# Antibody mutations against ferrous iron transport protein A

The target is ferrous iron transport protein A from Flavobacteriaceae.

Target sequence: MLLSALKKGEKSRIVSIDTNCTNEVYQRFLDLGFVPGALVELQNISPLGDPMAFMIHNTLISLRKIDADKIIVENGKEETSC

Starting antibody Fv, numbered sequentially along each chain: VH: QVQLQESGPGLVKPSETLSLTCTVSGFSVSSYNLHWVRQAPGKGLEWLGVIREDGTTNYNTPFTSRLTISVDTSKNQFSLKLSSVTAADTAVYYCARNYLATIDHWGQGTLVTVSS VL: EIVLTQSPDFQSVTPKEKVTITCRASQSVLYELHWYQQKPDQSPKLLIKHVSMLESGIPSRFSGSGSGTDFTLTINSLEAEDAATYYCQQNLGNIYTFGQGTKLEIK

Co-folded model of the target and the binder:
Amino acid sequence: MLLSALKKGEKSRIVSIDTNCTNEVYQRFLDLGFVPGALVELQNISPLGDPMAFMIHNTLISLRKIDADKIIVENGKEETSC
Amino acid sequence: QVQLQESGPGLVKPSETLSLTCTVSGFSVSSYNLHWVRQAPGKGLEWLGVIREDGTTNYNTPFTSRLTISVDTSKNQFSLKLSSVTAADTAVYYCARNYLATIDHWGQGTLVTVSS
Amino acid sequence: EIVLTQSPDFQSVTPKEKVTITCRASQSVLYELHWYQQKPDQSPKLLIKHVSMLESGIPSRFSGSGSGTDFTLTINSLEAEDAATYYCQQNLGNIYTFGQGTKLEIK
């Protein structure tokens, strides 16, 4: 599931960053702490739904929804039944 | 369950086209990126190419002129065609599913021998 | 082209020993480095994704580490069923490359 699909107070772990990102953008997410295996919690959402505030590595990081859409977390099945 | 199964001729003559089909179950071919990988006897894994959900492809450089990967959504299958084969194309061929940039499910593989 | 070079090519090991396999990339692959196990006469199986994330159903004796160009697969207490060939794989830039493989045999 996408990081942007977390609900307030919900926790998950980072799985990957969208590989369609440029290496520069990919590295920026890593530098912010969105590394595979890291625990992340959505702590707050702006009333307009953007930006979203995430706790990761005991640091509060604010992302726009479009940026959070590029980060994939656990807590969903990507596998579909036919 | 997620399953992939390769099918096609086990023997192909030199200069002809190798053609394989992968039949999948437990997921839709239109919802995942899909790979072909091969392994010559006693050798390592060699990536051939990928077809993406949007129908675009990316092929390993040595194969760009000979390889075609396509999808048949109505049969829930995807296929491999490799033209102008030689003995060097003798290998076990695997179809496989991509999930989150990794190859998480593999077919059982089918041996294709190129011999006159 | 990104080349992945594994070390060693072959290792004969005793059960319950710690085993370390390395993978070196010719240029940085960020966190896009994954490990597969292939037992004799079987298809490859995903072990570890994105350097260090253990795939579901894989025993906790397997672990991965590294970053950038230098990566390590570790088996902390080897079991007899771990006799297999291990491959690292990268996919940066949507080009997929496997290492040449490391074969583990039981003494």

All structures here are predictions, and the binding outcomes are computed from them rather than measured.

## CDR-H2 and CDR-L1

The first mutant, VH E53R in CDR-H2, is predicted to leave binding about the same. Neither glutamate nor arginine holds a lasting contact with the target, which probably explains why reversing the charge matters so little. The starting design is kept.

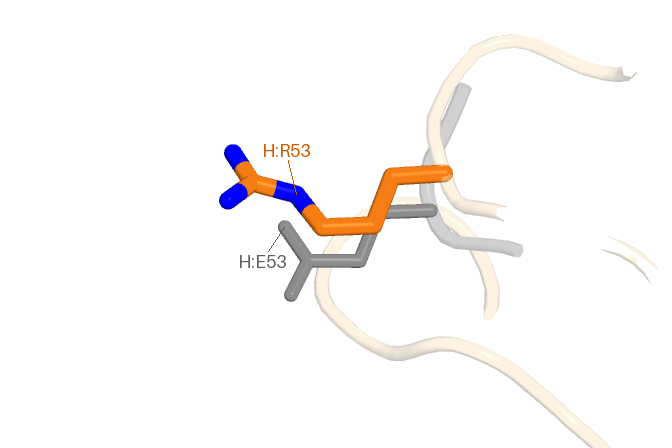
VH E53R, with the old side chain in gray and the new one in orange; target residues, blue in the close-ups, are too distant to appear here. Each close-up shows one of several predicted models, with close polar atoms joined by dashes; a bond that most other predictions lack is treated as absent in the text.

VL L30E, in CDR-L1, is predicted to weaken binding greatly and is discarded. The leucine rests against Asn23 and Tyr26 on a target helix, whereas the glutamate mutant cannot be placed reliably. A likely reason is that partly burying a carboxylate strips away its water without supplying a compensating charge.

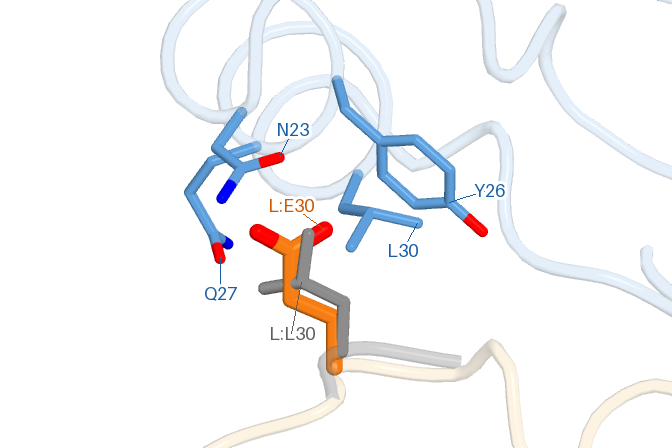
VL L30E, overlaid on the earlier design's pose, with target Asn23, Tyr26, Gln27 and Leu30.

Next door, VL Y31L is a predicted loss and is also dropped. The tyrosine lies against target Leu30 and Pro36, and with leucine the binding geometry becomes uncertain. Hydrophobicity alone seems insufficient here: a broad aromatic ring may cover this patch better than a short, branched chain.

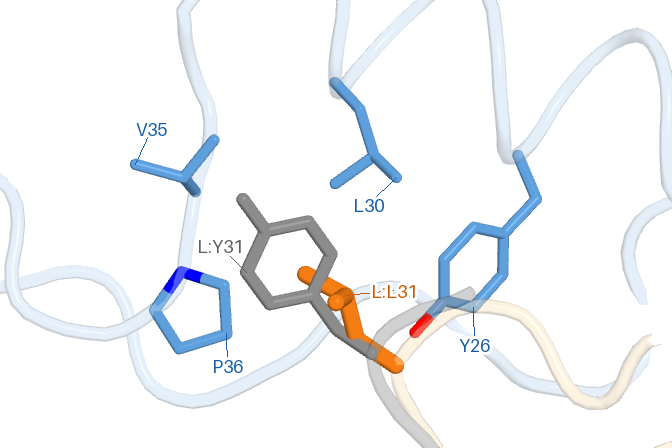
VL Y31L with target Tyr26, Leu30, Val35 and Pro36.

## The CDR-H3 loop

VH L100E, in CDR-H3, is predicted to strengthen binding and becomes the best design so far. Leucine touches Val15 and Ile72 on the target's strands, while glutamate keeps only Val15. Elsewhere, VL Asn94 gains hydrogen bonds to target Thr19 and Asn20. Glutamate can pack with its methylene groups while leaving its charge in water, but the local contacts do not explain the gain, which may be indirect.

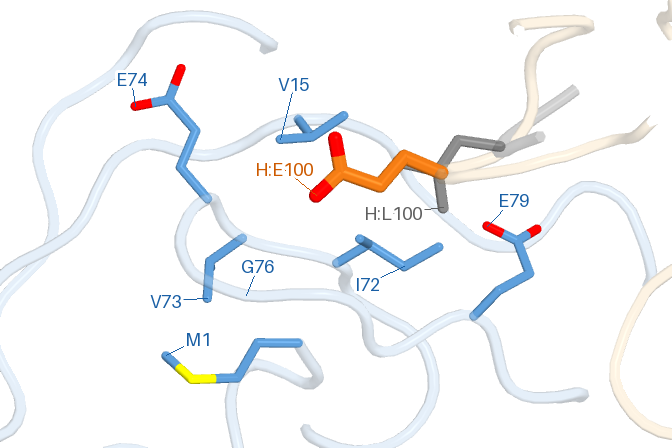
VH L100E with nearby target residues, including Val15, Ile72, Val73 and Glu74.

On that background, VH Y99R is predicted to be harmless but no improvement, so it is not adopted. The tyrosine hydrogen-bonds to the backbone of target Lys77, which arginine merely grazes, and VH Glu100 loses its contact with target Val15. That hydrogen bond apparently contributes little.

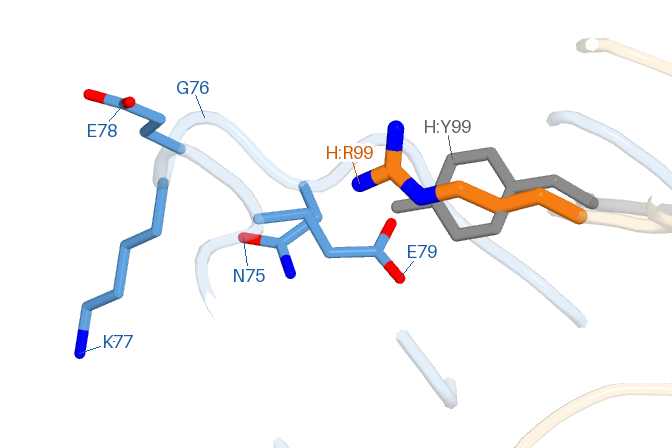
VH Y99R beside the target stretch from Asn75 to Glu79.

## Around the target's Asp18 and Thr19

The double mutant VH E53R + VL E32R, altering CDR-H2 and CDR-L1, is predicted to bind better, and both mutations are carried forward. VH Arg53 forms a salt bridge with target Asp18, where the glutamate had no stable partner. VL Arg32 preserves the packing against target Thr19 and Tyr26, but trades a hydrogen bond to Tyr26 for bonds to Ser16 and the backbone of Ile17. Arginine's reach and hydrogen-bond donors suit such an array of oxygen atoms.

The antibody also shifts on the target. VH Asn33 now bonds to target Asn20, VH Asn98 bonds to target Thr19, and VL Leu30 reaches target Gln27. Meanwhile VL Met53 leaves target Gly37, and VL Asn94 gives up its bonds to target Thr19 and Asn20. VH E53R alone made little difference earlier, but VL E32R is never tested alone, so the gain belongs to the pair.

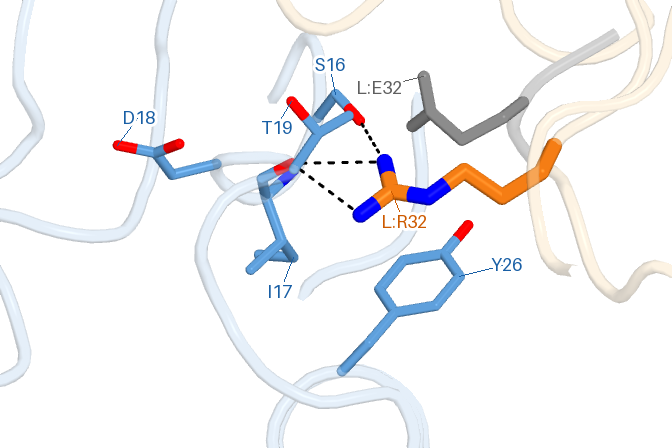
VL E32R with target Ser16, Ile17, Asp18, Thr19 and Tyr26.

Adding VH N98E in CDR-H3 is predicted to stabilize the complex, making this the best design so far. Like asparagine, glutamate hydrogen-bonds to target Thr19, but it also packs against that residue, and VH Arg52 gains a bond to target Asn20. The longer side chain, ending in a strong acceptor, plausibly fits the threonine more closely.

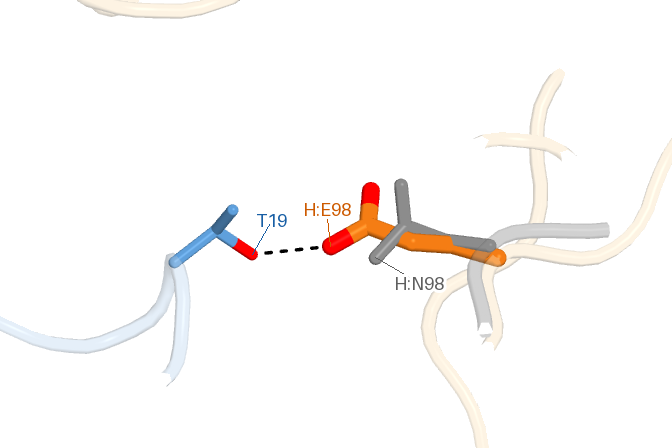
VH N98E with target Thr19.

## CDR-H3 and the VL contacts near target Pro36

VH Y99R + VL Y31T brings a large predicted loss, and neither mutation is kept. VH Tyr99 by now only brushes target Asn75, and arginine finds no lasting contact. VL Tyr31 bonds through its backbone to target Tyr26 and covers Leu30, Val35 and Pro36. Threonine still bonds to Tyr26 but loses that packing.

Farther away, VH Asn33 and Arg52 lose their bonds to target Asn20, while VH Glu98 stops packing against target Thr19 and approaches the similarly charged Asp18. The lost VL ring is the likelier cause, since VH Y99R was tolerated earlier, although that was in a different background.

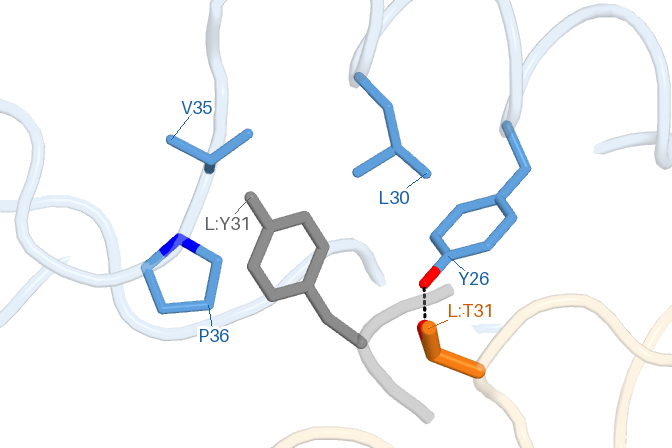
VL Y31T with target Tyr26, Leu30, Val35 and Pro36.

In CDR-L2, VL H50L is predicted to be very harmful and is rejected. Histidine sits against target Val15, Ser16 and Pro36 and hydrogen-bonds to the serine. The leucine mutant has no dependable placement, suggesting that this site needs the flat ring, its polar nitrogens, or both.

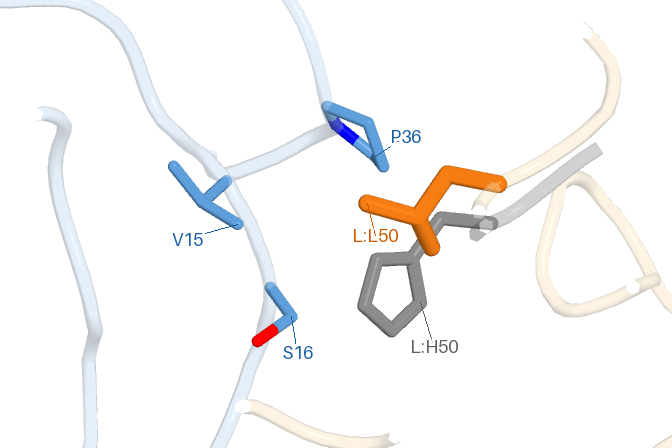
VL H50L with target Val15, Ser16 and Pro36.

## CDR-H1 and the VL framework

VH N33F, in CDR-H1, is predicted to bind far worse, so asparagine stays. Its small amide hydrogen-bonds to target Thr19 and Asn20, and with phenylalanine the complex cannot be modelled with confidence. The ring cannot make those bonds and may also crowd the target loop.

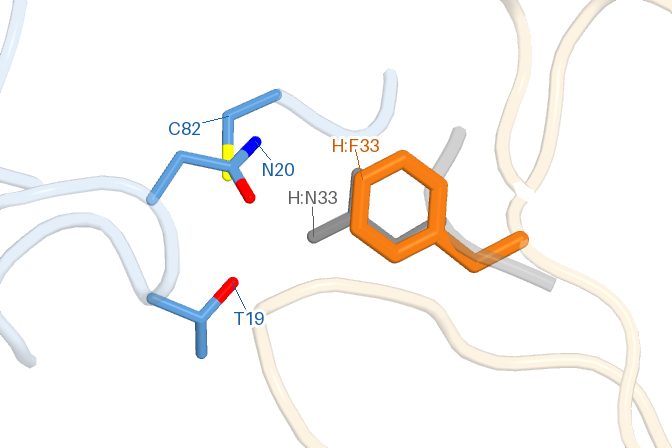
VH N33F with target Thr19, Asn20 and Cys82.

The framework mutation VL K49E is predicted to destabilize the complex severely and is set aside. Lysine and glutamate both only skim target Val15, so the contacts do not explain the result. The charge reversal might disturb neighbouring CDR-L2 or the electrostatics of the wider interface.

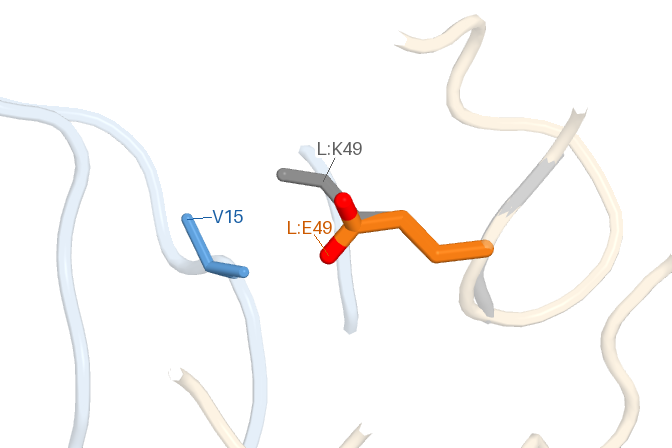
VL K49E with target Val15.

## The target's nonpolar patches

VL Y31M is predicted to weaken binding, and tyrosine is retained. Methionine reproduces the backbone hydrogen bond to target Tyr26 and the packing against Leu30, Val35 and Pro36. However, VH Asn33 loses its bond to target Asn20, and VH Glu98 its packing against target Thr19. Together with the leucine and threonine mutants, this suggests that the rigid ring helps position the whole antibody.

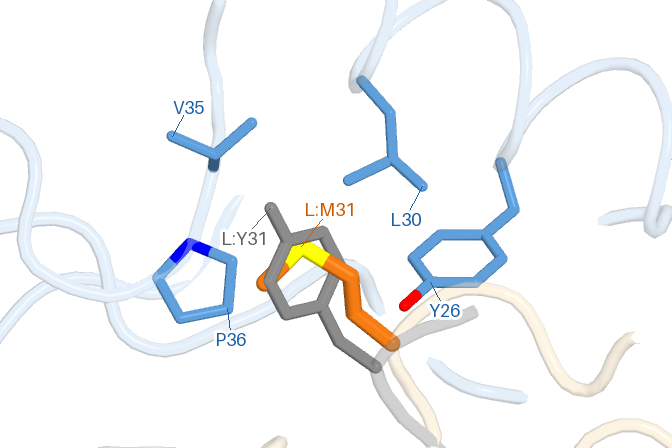
VL Y31M with target Tyr26, Leu30, Val35 and Pro36.

Restoring the starting residue with VH E100L gives a large predicted loss, so glutamate remains. In the best design so far, it touches both target Val15 and Ile72. Leucine reaches only Ile72, and VL Met53 loses contact with target Pro36. Both comparisons at this position favor glutamate, though packing offers no consistent reason. Nonpolar neighbours do not always call for a nonpolar side chain.

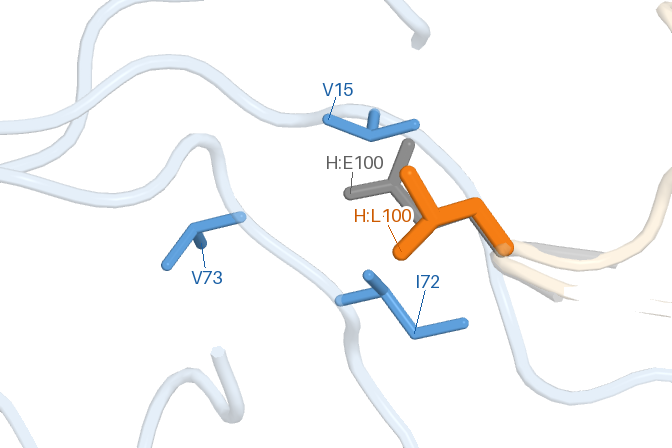
VH E100L with target Val15, Ile72 and Val73.

## CDR-L3 and CDR-H3 beside target Thr19

VL N91M, in CDR-L3, is predicted to be helpful and joins the best design so far. Asparagine makes only glancing contact with target Thr19, and methionine has no persistent target contact, leaving the gain unexplained. Better packing within the antibody is one possibility.

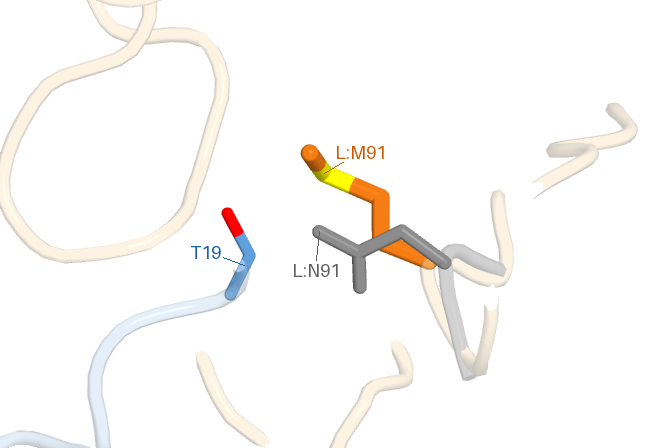
VL N91M with target Thr19.

With VH E98I, the antibody is predicted to bind much worse, and the mutation is dropped. Isoleucine loses both the hydrogen bond and the packing that glutamate makes with target Thr19. VH Arg52 also loses its bonds to target Thr19 and Asn20, and VL Arg32 its bond to the backbone of target Asp18. Asparagine and glutamate can both accept hydrogen bonds, so an acceptor here probably supports the surrounding polar network.

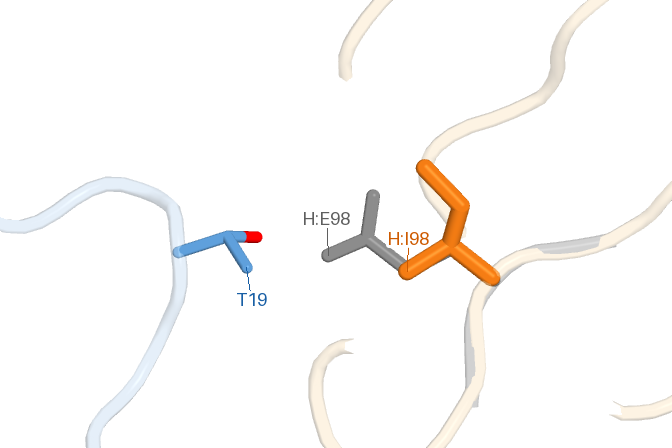
VH E98I with target Thr19.

## The whole interface

The best design overall carries VH E53R + N98E + L100E and VL E32R + N91M. It is predicted to bind far better than the start, and its interface is modelled with confidence.

Final sequence: VH: QVQLQESGPGLVKPSETLSLTCTVSGFSVSSYNLHWVRQAPGKGLEWLGVIRRDGTTNYNTPFTSRLTISVDTSKNQFSLKLSSVTAADTAVYYCAREYEATIDHWGQGTLVTVSS VL: EIVLTQSPDFQSVTPKEKVTITCRASQSVLYRLHWYQQKPDQSPKLLIKHVSMLESGIPSRFSGSGSGTDFTLTINSLEAEDAATYYCQQMLGNIYTFGQGTKLEIK

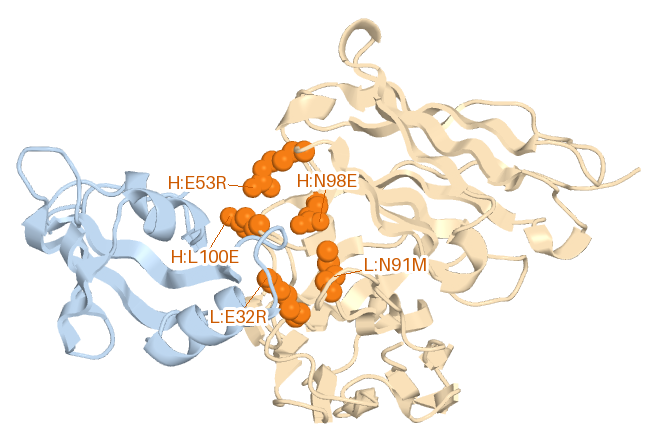
The final complex, with the target in pale blue, the antibody in pale orange and side chains that differ from the start as orange spheres.

The predictions favor polar partners for the target stretch from Ser16 to Asn20. These are a small amide at VH Asn33, an acceptor with reach at VH Glu98, and long donors at VH Arg52, VH Arg53 and VL Arg32. The last two are supported as a pair, with VH Arg53 meeting the charge of target Asp18.

Against the target helix and the patch around Pro36, they favor a nonpolar VL Leu30 and an aromatic VL Tyr31, with further helix contacts from VL Leu92 and Gly93, which are untested. Near target Val15, they favor the polar ring of VL His50 and glutamate over leucine at VH position 100, alongside packing by VL Met53. VL Lys49 and Met91 are preferred despite having little or no target contact.

The changes to avoid, by these predictions, are a negative charge at VL positions 30 or 49, loss of the ring at VL positions 31 or 50, and hydrophobic replacements at VH positions 33, 98 or 100.